Student: Which surface of the target does this binder cover? The target is a nuclear transport factor 2 family protein from Actinomycetes, and the binder is a nanobody, numbered here straight along its chain.
Target sequence: MSLVDSVRDAEVARSTAMAAGDLDALADLLHEDLRYGHASGLWDTKAEYLAKLAGGTLVYPAMTSTETGVLEADGLVLLWVEVDAEVITPAGQRHMHNASLTVWDVQGERPRMVAHQPTVLA
Starting binder sequence: QVQLVESGGGLVQAGGSLRLSCAASGYTSSLRNVGWFRQAPGKEREGVAAMTLKGGLELYADSVKGRFTISRDKGKNTVYLQMDSLKPEDTATYYCAAKDSRYKTGLYDHWGQGTQVTVSS

A model of the two together, with the target as the first chain:
């Protein structure tokens, strides 16, 4: 299995864990030094992001990712995805449609996302 | 049927400590996460701390980091919230909630009735 294929599998696992609220599975896919960007411009650490999901202030009951690009470079895989999701916040439920860059560290036993940067699509 | 019962609330002076307990009963083998939430009058309910039951991951809201500690007694199906250095703004009804893997929504599925914590200045 190639490093790129491992990252593709990890992104499917991440989307699945997000939709299921499986924080243990999600934590295993995230790098300890994670920078997670939101479309609002807010940036979370791994702990901050997981705490929001655990606290119910951010819930993704449905999420799909479609690969739009990939690049392997020196211990990293950059995976571009288009994300369709339902998002629940205290303000209510809304649909999310983003183009995201995800950056994955592939130097360990399994891929770990180290950075996430979304852009809102119409 | 899952039931969650909170205990340990009360009145305490600022700077003091309380320990809340969440006892789970019924069909608990499918529970994935336990979380503590709080709601003050006129405010939205907010997440305070949570623990994953398989991996033991501990998560905290920024407002309580370093002051609150979540822990578990596996033998008693009980999750605790140790609250130290309490402030008047911690005054709220505290709820225990659990995420059950049998439901697919990612939401907390079971809720206790709450226990009151009042912190006097």
């Amino acid at each position: 299995m190639s490093l790129v294929d491992s990252v593709r599998d990890a992104e499917v696992a991440r989307s699945t864990a997000m939709a299921a609220g499986d924080l243990d599975a999600l934590a295993d896919l995230l790098h300890e030094d994670l920078r997670y960007g939101h479309a609002s411009g807010l940036w979370d650490t791994k702990a901050e992001y997981l705490a929001k999901l655990a606290g119910g202030t951010l819930v993704y009951p449905a999420m799909t990712s479609t690969e739009t690009g990939v690049l392997e470079a020196d211990g990293l895989v950059l995976l571009w995805v288009e994300v369709d999701a339902e998002v629940i916040t205290p303000a209510g439920q809304r649909h999310m449609h983003n183009a995201s860059l995800t950056v994955w560290d592939v130097q360990g036993e399994r891929p770990r996302m180290v950075a996430h940067q979304p852009t809102v699509l119409a | 049927q899952v039931q969650l019962v909170e205990s340990g609330g009360g009145l305490v002076q600022a700077g003091g400590s309380l320990r809340l307990s969440c006892a789970a009963s019924g069909y608990t083998s499918s529970l994935r996460n336990v979380g503590w939430f709080r709601q003050a009058p006129g405010k939205e309910r907010e997440g305070v701390a949570a623990m994953t039951l398989k991996g033991g991951l501990e998560l905290y809201a920024d407002s309580v980091k370093g002051r609150f500690t979540i822990s578990r007694d596996k033998g008693k199906n009980t999750v605790y919230l140790q609250m130290d250095s309490l402030k008047p703004e911690d005054t709220a009804t505290y709820y225990c909630a659990a995420k059950d893997s049998r439901y697919k929504t990612g939401l907390y599925d079971h809720w206790g009735q709450g226990t009151q914590v009042t912190v006097s200045s």

Tutor: Mostly a helical surface, rich in small and nonpolar side chains. The starting binder lies against target residues L23 and D24 in one stretch, L50, A51, A54 and G55 in another, and V59 in a loop. D24 is the acidic exception, and another acid, target E48, lies close by.

From the binder's side, CDR1 contributes N33, which rests on target L23. In CDR2, T52 contacts target L23 and D24 and hydrogen-bonds to D24, the backbone of binder G55 also hydrogen-bonds to D24, and L59 sits against target L50, A51 and A54. In CDR3, L107 meets target V59, while the Y108 side chain hydrogen-bonds to the backbone of target A54 and packs against it. Framework residue F37 touches target G55. Binder D62 is less comfortable, with its negative charge near that of target E48.

Everything here, structures and rankings alike, is computed; no assay has tested whether any of these designs binds.

Student: Then I'll take the substitutions in order, each judged against the baseline, meaning the best design so far. The first trial changes G to K at position 106, in CDR3. What happens?

Tutor: Predicted binding is unchanged, so the baseline stays as it is. G106 only grazes target A19, A20, G21 and V59, and K106 makes no lasting contact with the target. Neighbouring L107 picks up target G56. The likely reading is that little was lost because glycine, with no side chain, was contributing little.

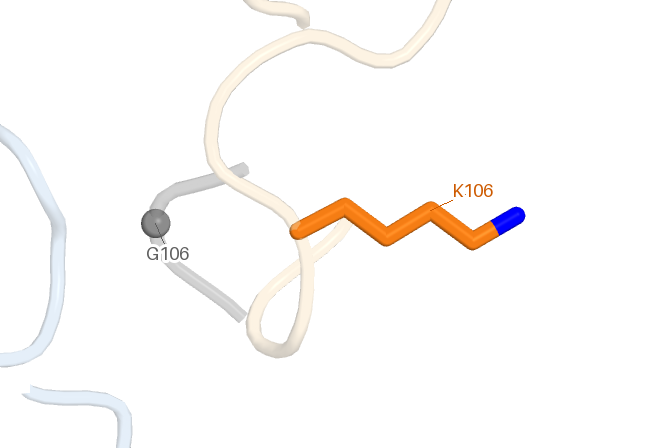
G to K at position 106, with the old side chain in gray and the new one in orange; the old binder is laid onto the new pose, and no target residue is close enough to be drawn. Only one of the repeated predictions is pictured each time, with dashes for its possible hydrogen bonds; a bond that most other predictions lack is treated as absent in the text.

Student: Next is N to R at position 33, in CDR1. How does that compare?

Tutor: Predicted binding is improved, and R33 joins the baseline. N33 rested on target L23. R33 keeps that contact, adds target A54, and its side chain hydrogen-bonds to the backbone of target G21. T52 gives up its contact with L23 but remains near D24. Arginine is longer than asparagine, which probably helps it serve both a polar and a nonpolar partner.

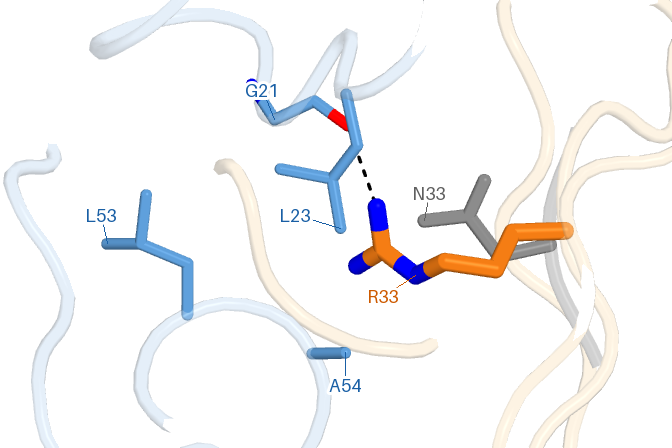
N to R at position 33, shown with target residues G21, L23, L53 and A54.

Student: In CDR3, what about Y to L at position 108?

Tutor: This one ranks lower, and the baseline keeps Y108. The tyrosine side chain hydrogen-bonds to the backbone of target A54 and packs on the same residue; L108 holds no steady contact with the target. A new backbone-to-backbone hydrogen bond between binder G106 and target A19 doesn't make up the difference. Leucine's side chain cannot hydrogen-bond, which probably accounts for part of the loss.

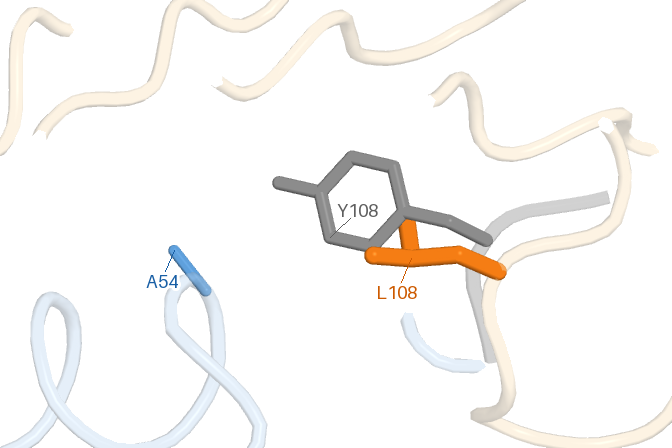
Y to L at position 108, shown with target residue A54.

Student: Now CDR2: L to F at position 57. Does an aromatic ring suit that spot?

Tutor: It ranks far lower, so L57 stays in the baseline. That leucine has only light contact with target L23, D24 and A27. For F57 the prediction gives no placement firm enough to trust, so its new contacts can't be read. Phenylalanine is bulkier than leucine, and that extra size may be the problem.

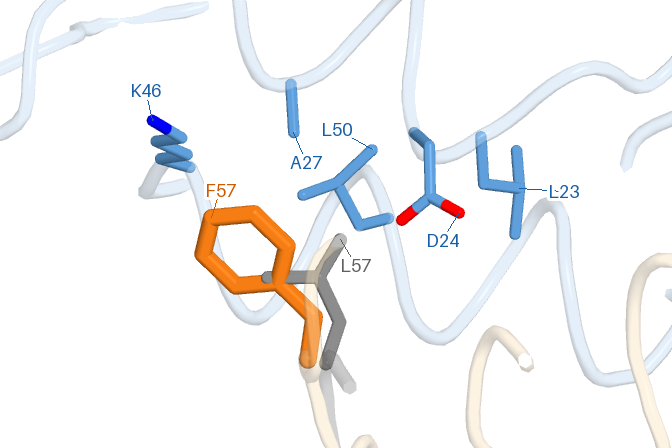
L to F at position 57, with the variant laid onto the earlier design's pose near target residues L23, D24, A27, K46 and L50.

Student: Back in CDR3, the trial is K to L at position 99. Charge is traded for a nonpolar side chain.

Tutor: Predicted binding is unchanged, and the baseline keeps K99. The lysine lightly touches target A20; the leucine lightly touches target G21 instead. L59 regains a contact with target A54, with no visible benefit in the ranking. Position 99 seems too marginal for its charge to matter much.

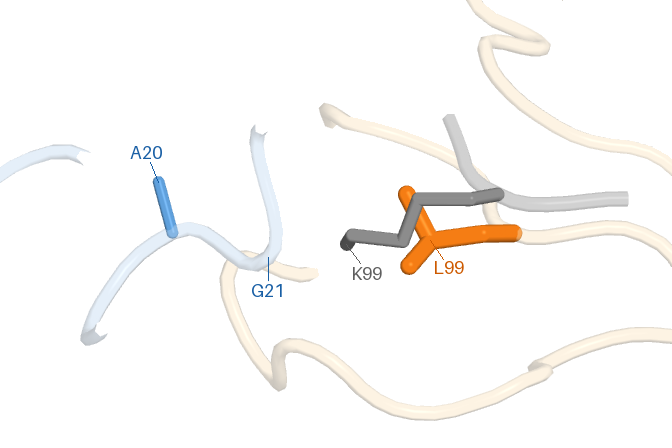
K to L at position 99, shown with target residues A20 and G21.

Student: Position 57 comes up again, this time L to K. Could a positive charge work beside target D24?

Tutor: The prediction says no: it ranks far lower, and L57 remains. As with phenylalanine, the variant has no dependable pose, so there is no evidence of K57 pairing with D24. Leucine's neighbours also include nonpolar L23 and A27, and a charged side chain is probably a poor match for them.

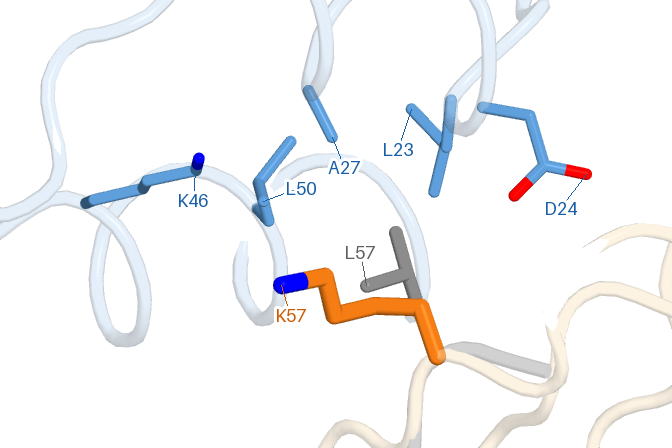
L to K at position 57, with the variant laid onto the earlier design's pose near target residues L23, D24, A27, K46 and L50.

Student: What about A to M at position 50, also in CDR2?

Tutor: Predicted binding is greatly reduced, and the baseline retains A50. The alanine only brushes target A54. Once more the variant's placement is too uncertain to interpret. Methionine is much larger than alanine, so crowding is a reasonable suspicion, though no contact shows it.

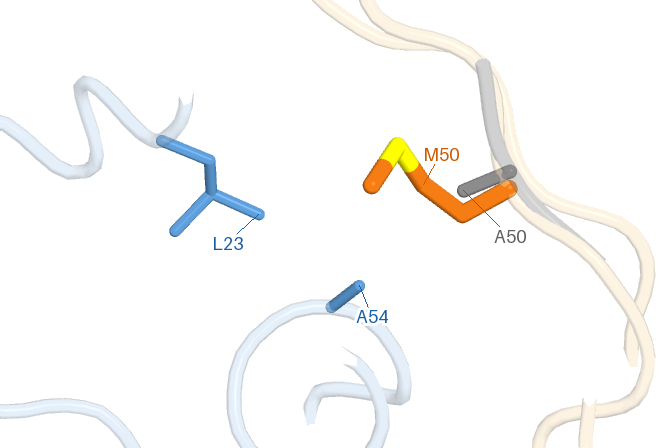
A to M at position 50, shown with target residues L23 and A54.

Student: If larger and charged side chains fail at 57, perhaps a minimal one works. The trial is L to G at position 57.

Tutor: It also ranks far lower, and the baseline is unchanged. No reliable pose emerges here either. Glycine removes the side chain altogether, so whatever nonpolar contact L57 offers is gone. Taken with F and K, this suggests the position wants a nonpolar side chain of roughly leucine's size, even though the contacts seen there are slight.

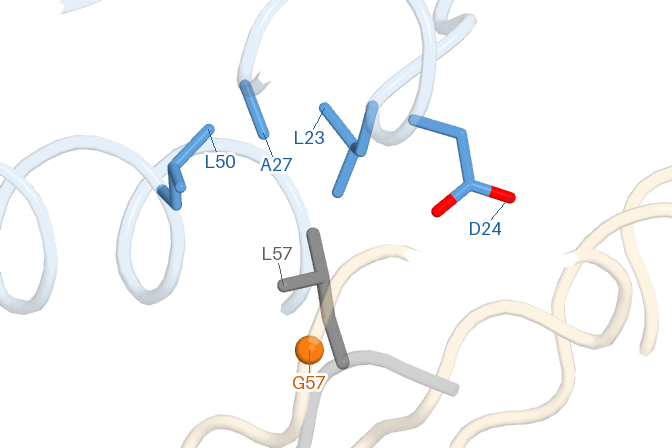
L to G at position 57, with the variant laid onto the earlier design's pose near target residues L23, D24, A27 and L50.

Student: In CDR3 again: Y to N at position 103?

Tutor: Predicted binding is unchanged, and Y103 stays. Neither the tyrosine nor the asparagine holds a steady contact with the target. Losing an aromatic ring probably costs little where the ring wasn't touching anything on the other side.

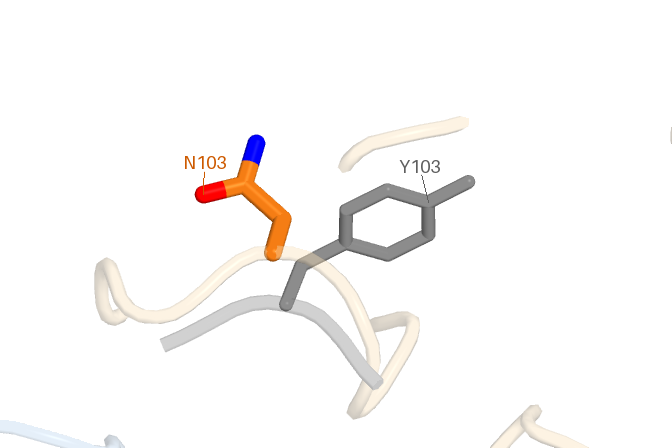
Y to N at position 103, with no target residue close enough to be drawn.

Student: Position 106 returns, now G to P.

Tutor: This substitution ranks higher and is carried forward, so the baseline now has both R33 and P106. Where G106 merely skimmed the target, P106 packs on target V59 and P61. Proline offers a compact nonpolar surface that glycine lacks, which likely suits these two nonpolar residues. Lysine at the same position, tried in the starting design, found no such footing.

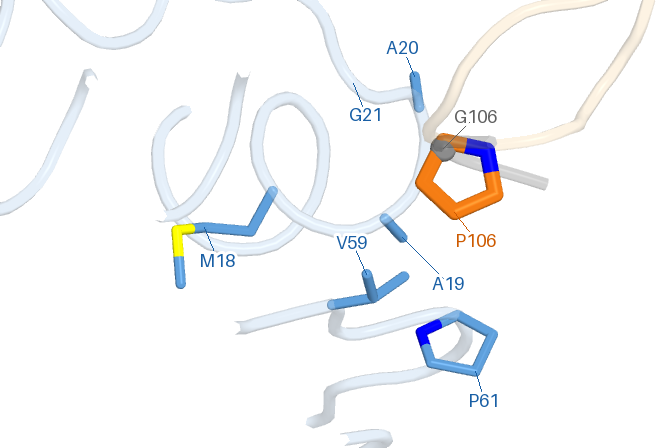
G to P at position 106, shown with target residues M18, A19, A20, G21, V59 and P61.

Student: Two positions earlier, what does K to N at position 104 do?

Tutor: Nothing that the ranking registers: predicted binding is unchanged, and the baseline keeps K104. The lysine has no steady target contact in this comparison, and N104 just grazes target A20. Such a faint contact is probably not enough to matter.

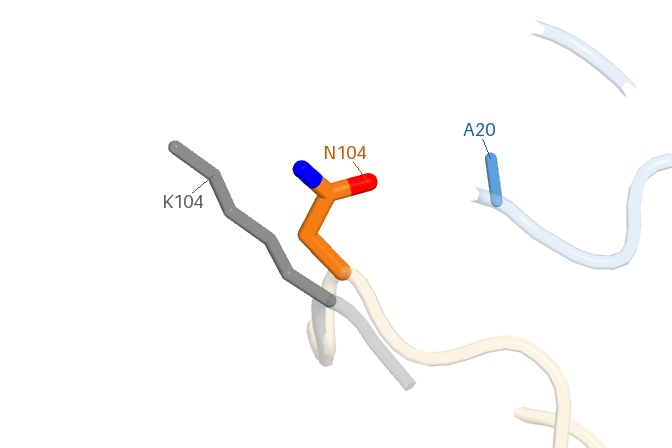
K to N at position 104, shown with target residue A20.

Student: The next trial is L to Y at position 107, beside the new proline.

Tutor: Predicted binding is improved, and Y107 enters the baseline alongside R33 and P106. L107 packed on target G56 and V59. Y107 keeps V59, leaves G56 and reaches I88, a nonpolar residue on a target strand. The larger aromatic side chain probably makes better use of that nonpolar patch. Binder D62 also no longer sits close to the like charge of target E48, so the new contacts may not be the whole story.

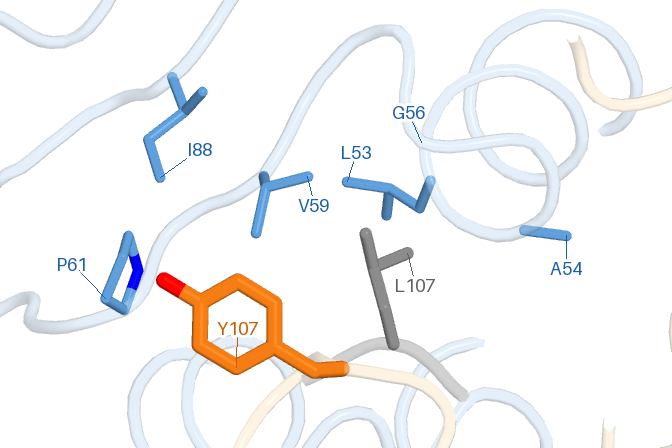
L to Y at position 107, shown with target residues L53, A54, G56, V59, P61 and I88.

Student: With tyrosine at 107, is the proline still needed? The trial is P to G at position 106.

Tutor: It ranks far lower, so P106 stays. In this baseline the proline packs on target A19, V59 and P61; G106 is left with a faint touch on V59. Y107 recovers a contact with target G56, but that doesn't rescue the ranking. The loss of proline's nonpolar surface is the likeliest cause, and the result supports its value with Y107 present.

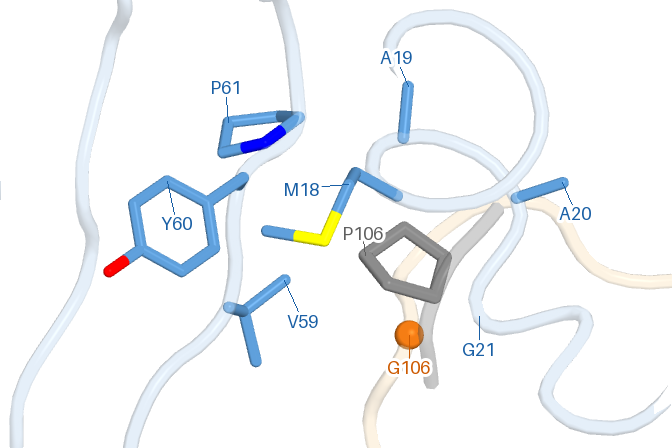
P to G at position 106, shown with target residues M18, A19, A20, G21, V59, Y60 and P61.

Student: And R to Y at position 33? Tyrosine can also form hydrogen bonds.

Tutor: Predicted binding is greatly reduced, and the baseline keeps R33. Yet Y33 still hydrogen-bonds through its side chain to the backbone of target G21 and still packs on target L23. What disappears is elsewhere: the hydrogen bond from the backbone of binder G55 to target D24. That loss may contribute, but the contacts don't fully explain so large a drop.

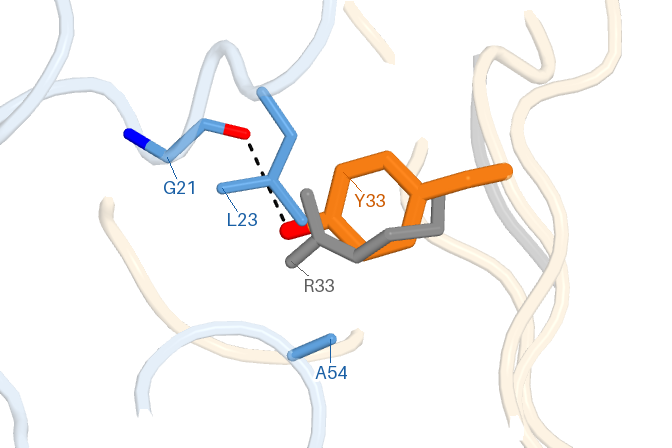
R to Y at position 33, shown with target residues G21, L23 and A54.

Student: Since proline helps at 106, what about T to P at position 105?

Tutor: It ranks far lower, and T105 is retained. The threonine lightly touches target A19, A20 and G21, while P105 packs more firmly on A20. Meanwhile P106 loses its contact with A19, and binder D62 is again close to target E48. Proline restricts the backbone, so a second one may disturb the loop; the contact gained at 105 doesn't compensate.

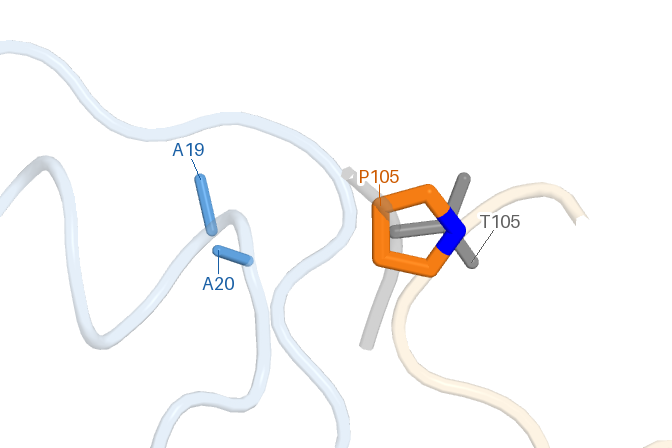
T to P at position 105, shown with target residues A19 and A20.

Student: The last substitution is A to V at position 50, a smaller step than methionine.

Tutor: It ranks lower, though the drop is less severe than methionine's, and A50 stays. V50 packs on target A54, where alanine only brushed it, and L59 gains A54 as well. More contact goes with a poorer ranking, so the contacts themselves don't explain it. Both larger side chains fare worse than alanine, which hints that space is tight.

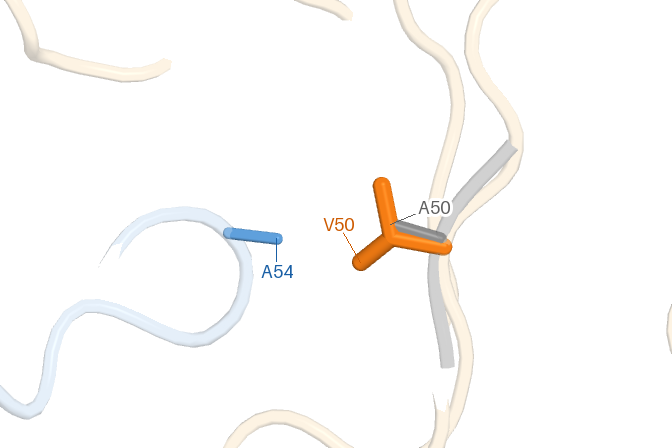
A to V at position 50, shown with target residue A54.

Student: So which design finishes on top?

Tutor: The baseline carrying three substitutions: N to R at position 33, G to P at position 106 and L to Y at position 107. It ranks far higher than the starting design, and its predicted interface is a confident one.
Final binder sequence: QVQLVESGGGLVQAGGSLRLSCAASGYTSSLRRVGWFRQAPGKEREGVAAMTLKGGLELYADSVKGRFTISRDKGKNTVYLQMDSLKPEDTATYYCAAKDSRYKTPYYDHWGQGTQVTVSS

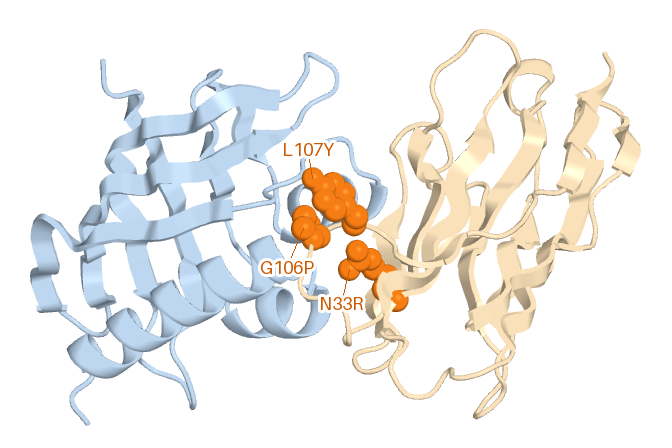
The whole final complex, with the target in pale blue, the binder in pale orange, and the side chains that differ from the start as orange spheres.

Student: What does this target want from a binder, then?

Tutor: The predictions favor a long, positively charged side chain at 33, where arginine meets target G21 and L23. Asparagine and tyrosine both rank lower there, though tyrosine's similar contacts leave the reason open.

In CDR3, they favor compact, nonpolar proline at 106, against target A19, V59 and P61, and an aromatic tyrosine at 107, against V59 and I88. Tyrosine at 108 is worth keeping for its hydrogen bond to the backbone of A54; leucine is the only alternative tried. Proline is no general remedy, since it is expected to reduce affinity at 105.

In CDR2, keep leucine at 57 and a small alanine at 50. Avoid bulk, charge or an empty space at 57, and avoid larger side chains at 50, even when they appear to add contact. T52 and the backbone of G55 both hydrogen-bond to target D24 in the final model, and L59 covers L50 and A51; these look worth preserving, though none was tested by substitution.

Positions 99, 103 and 104 tolerate the single changes tried, so they offer freedom but little expected gain. The broader lesson is to fit side chains to this mostly nonpolar surface, and not to judge a substitution by its contacts alone.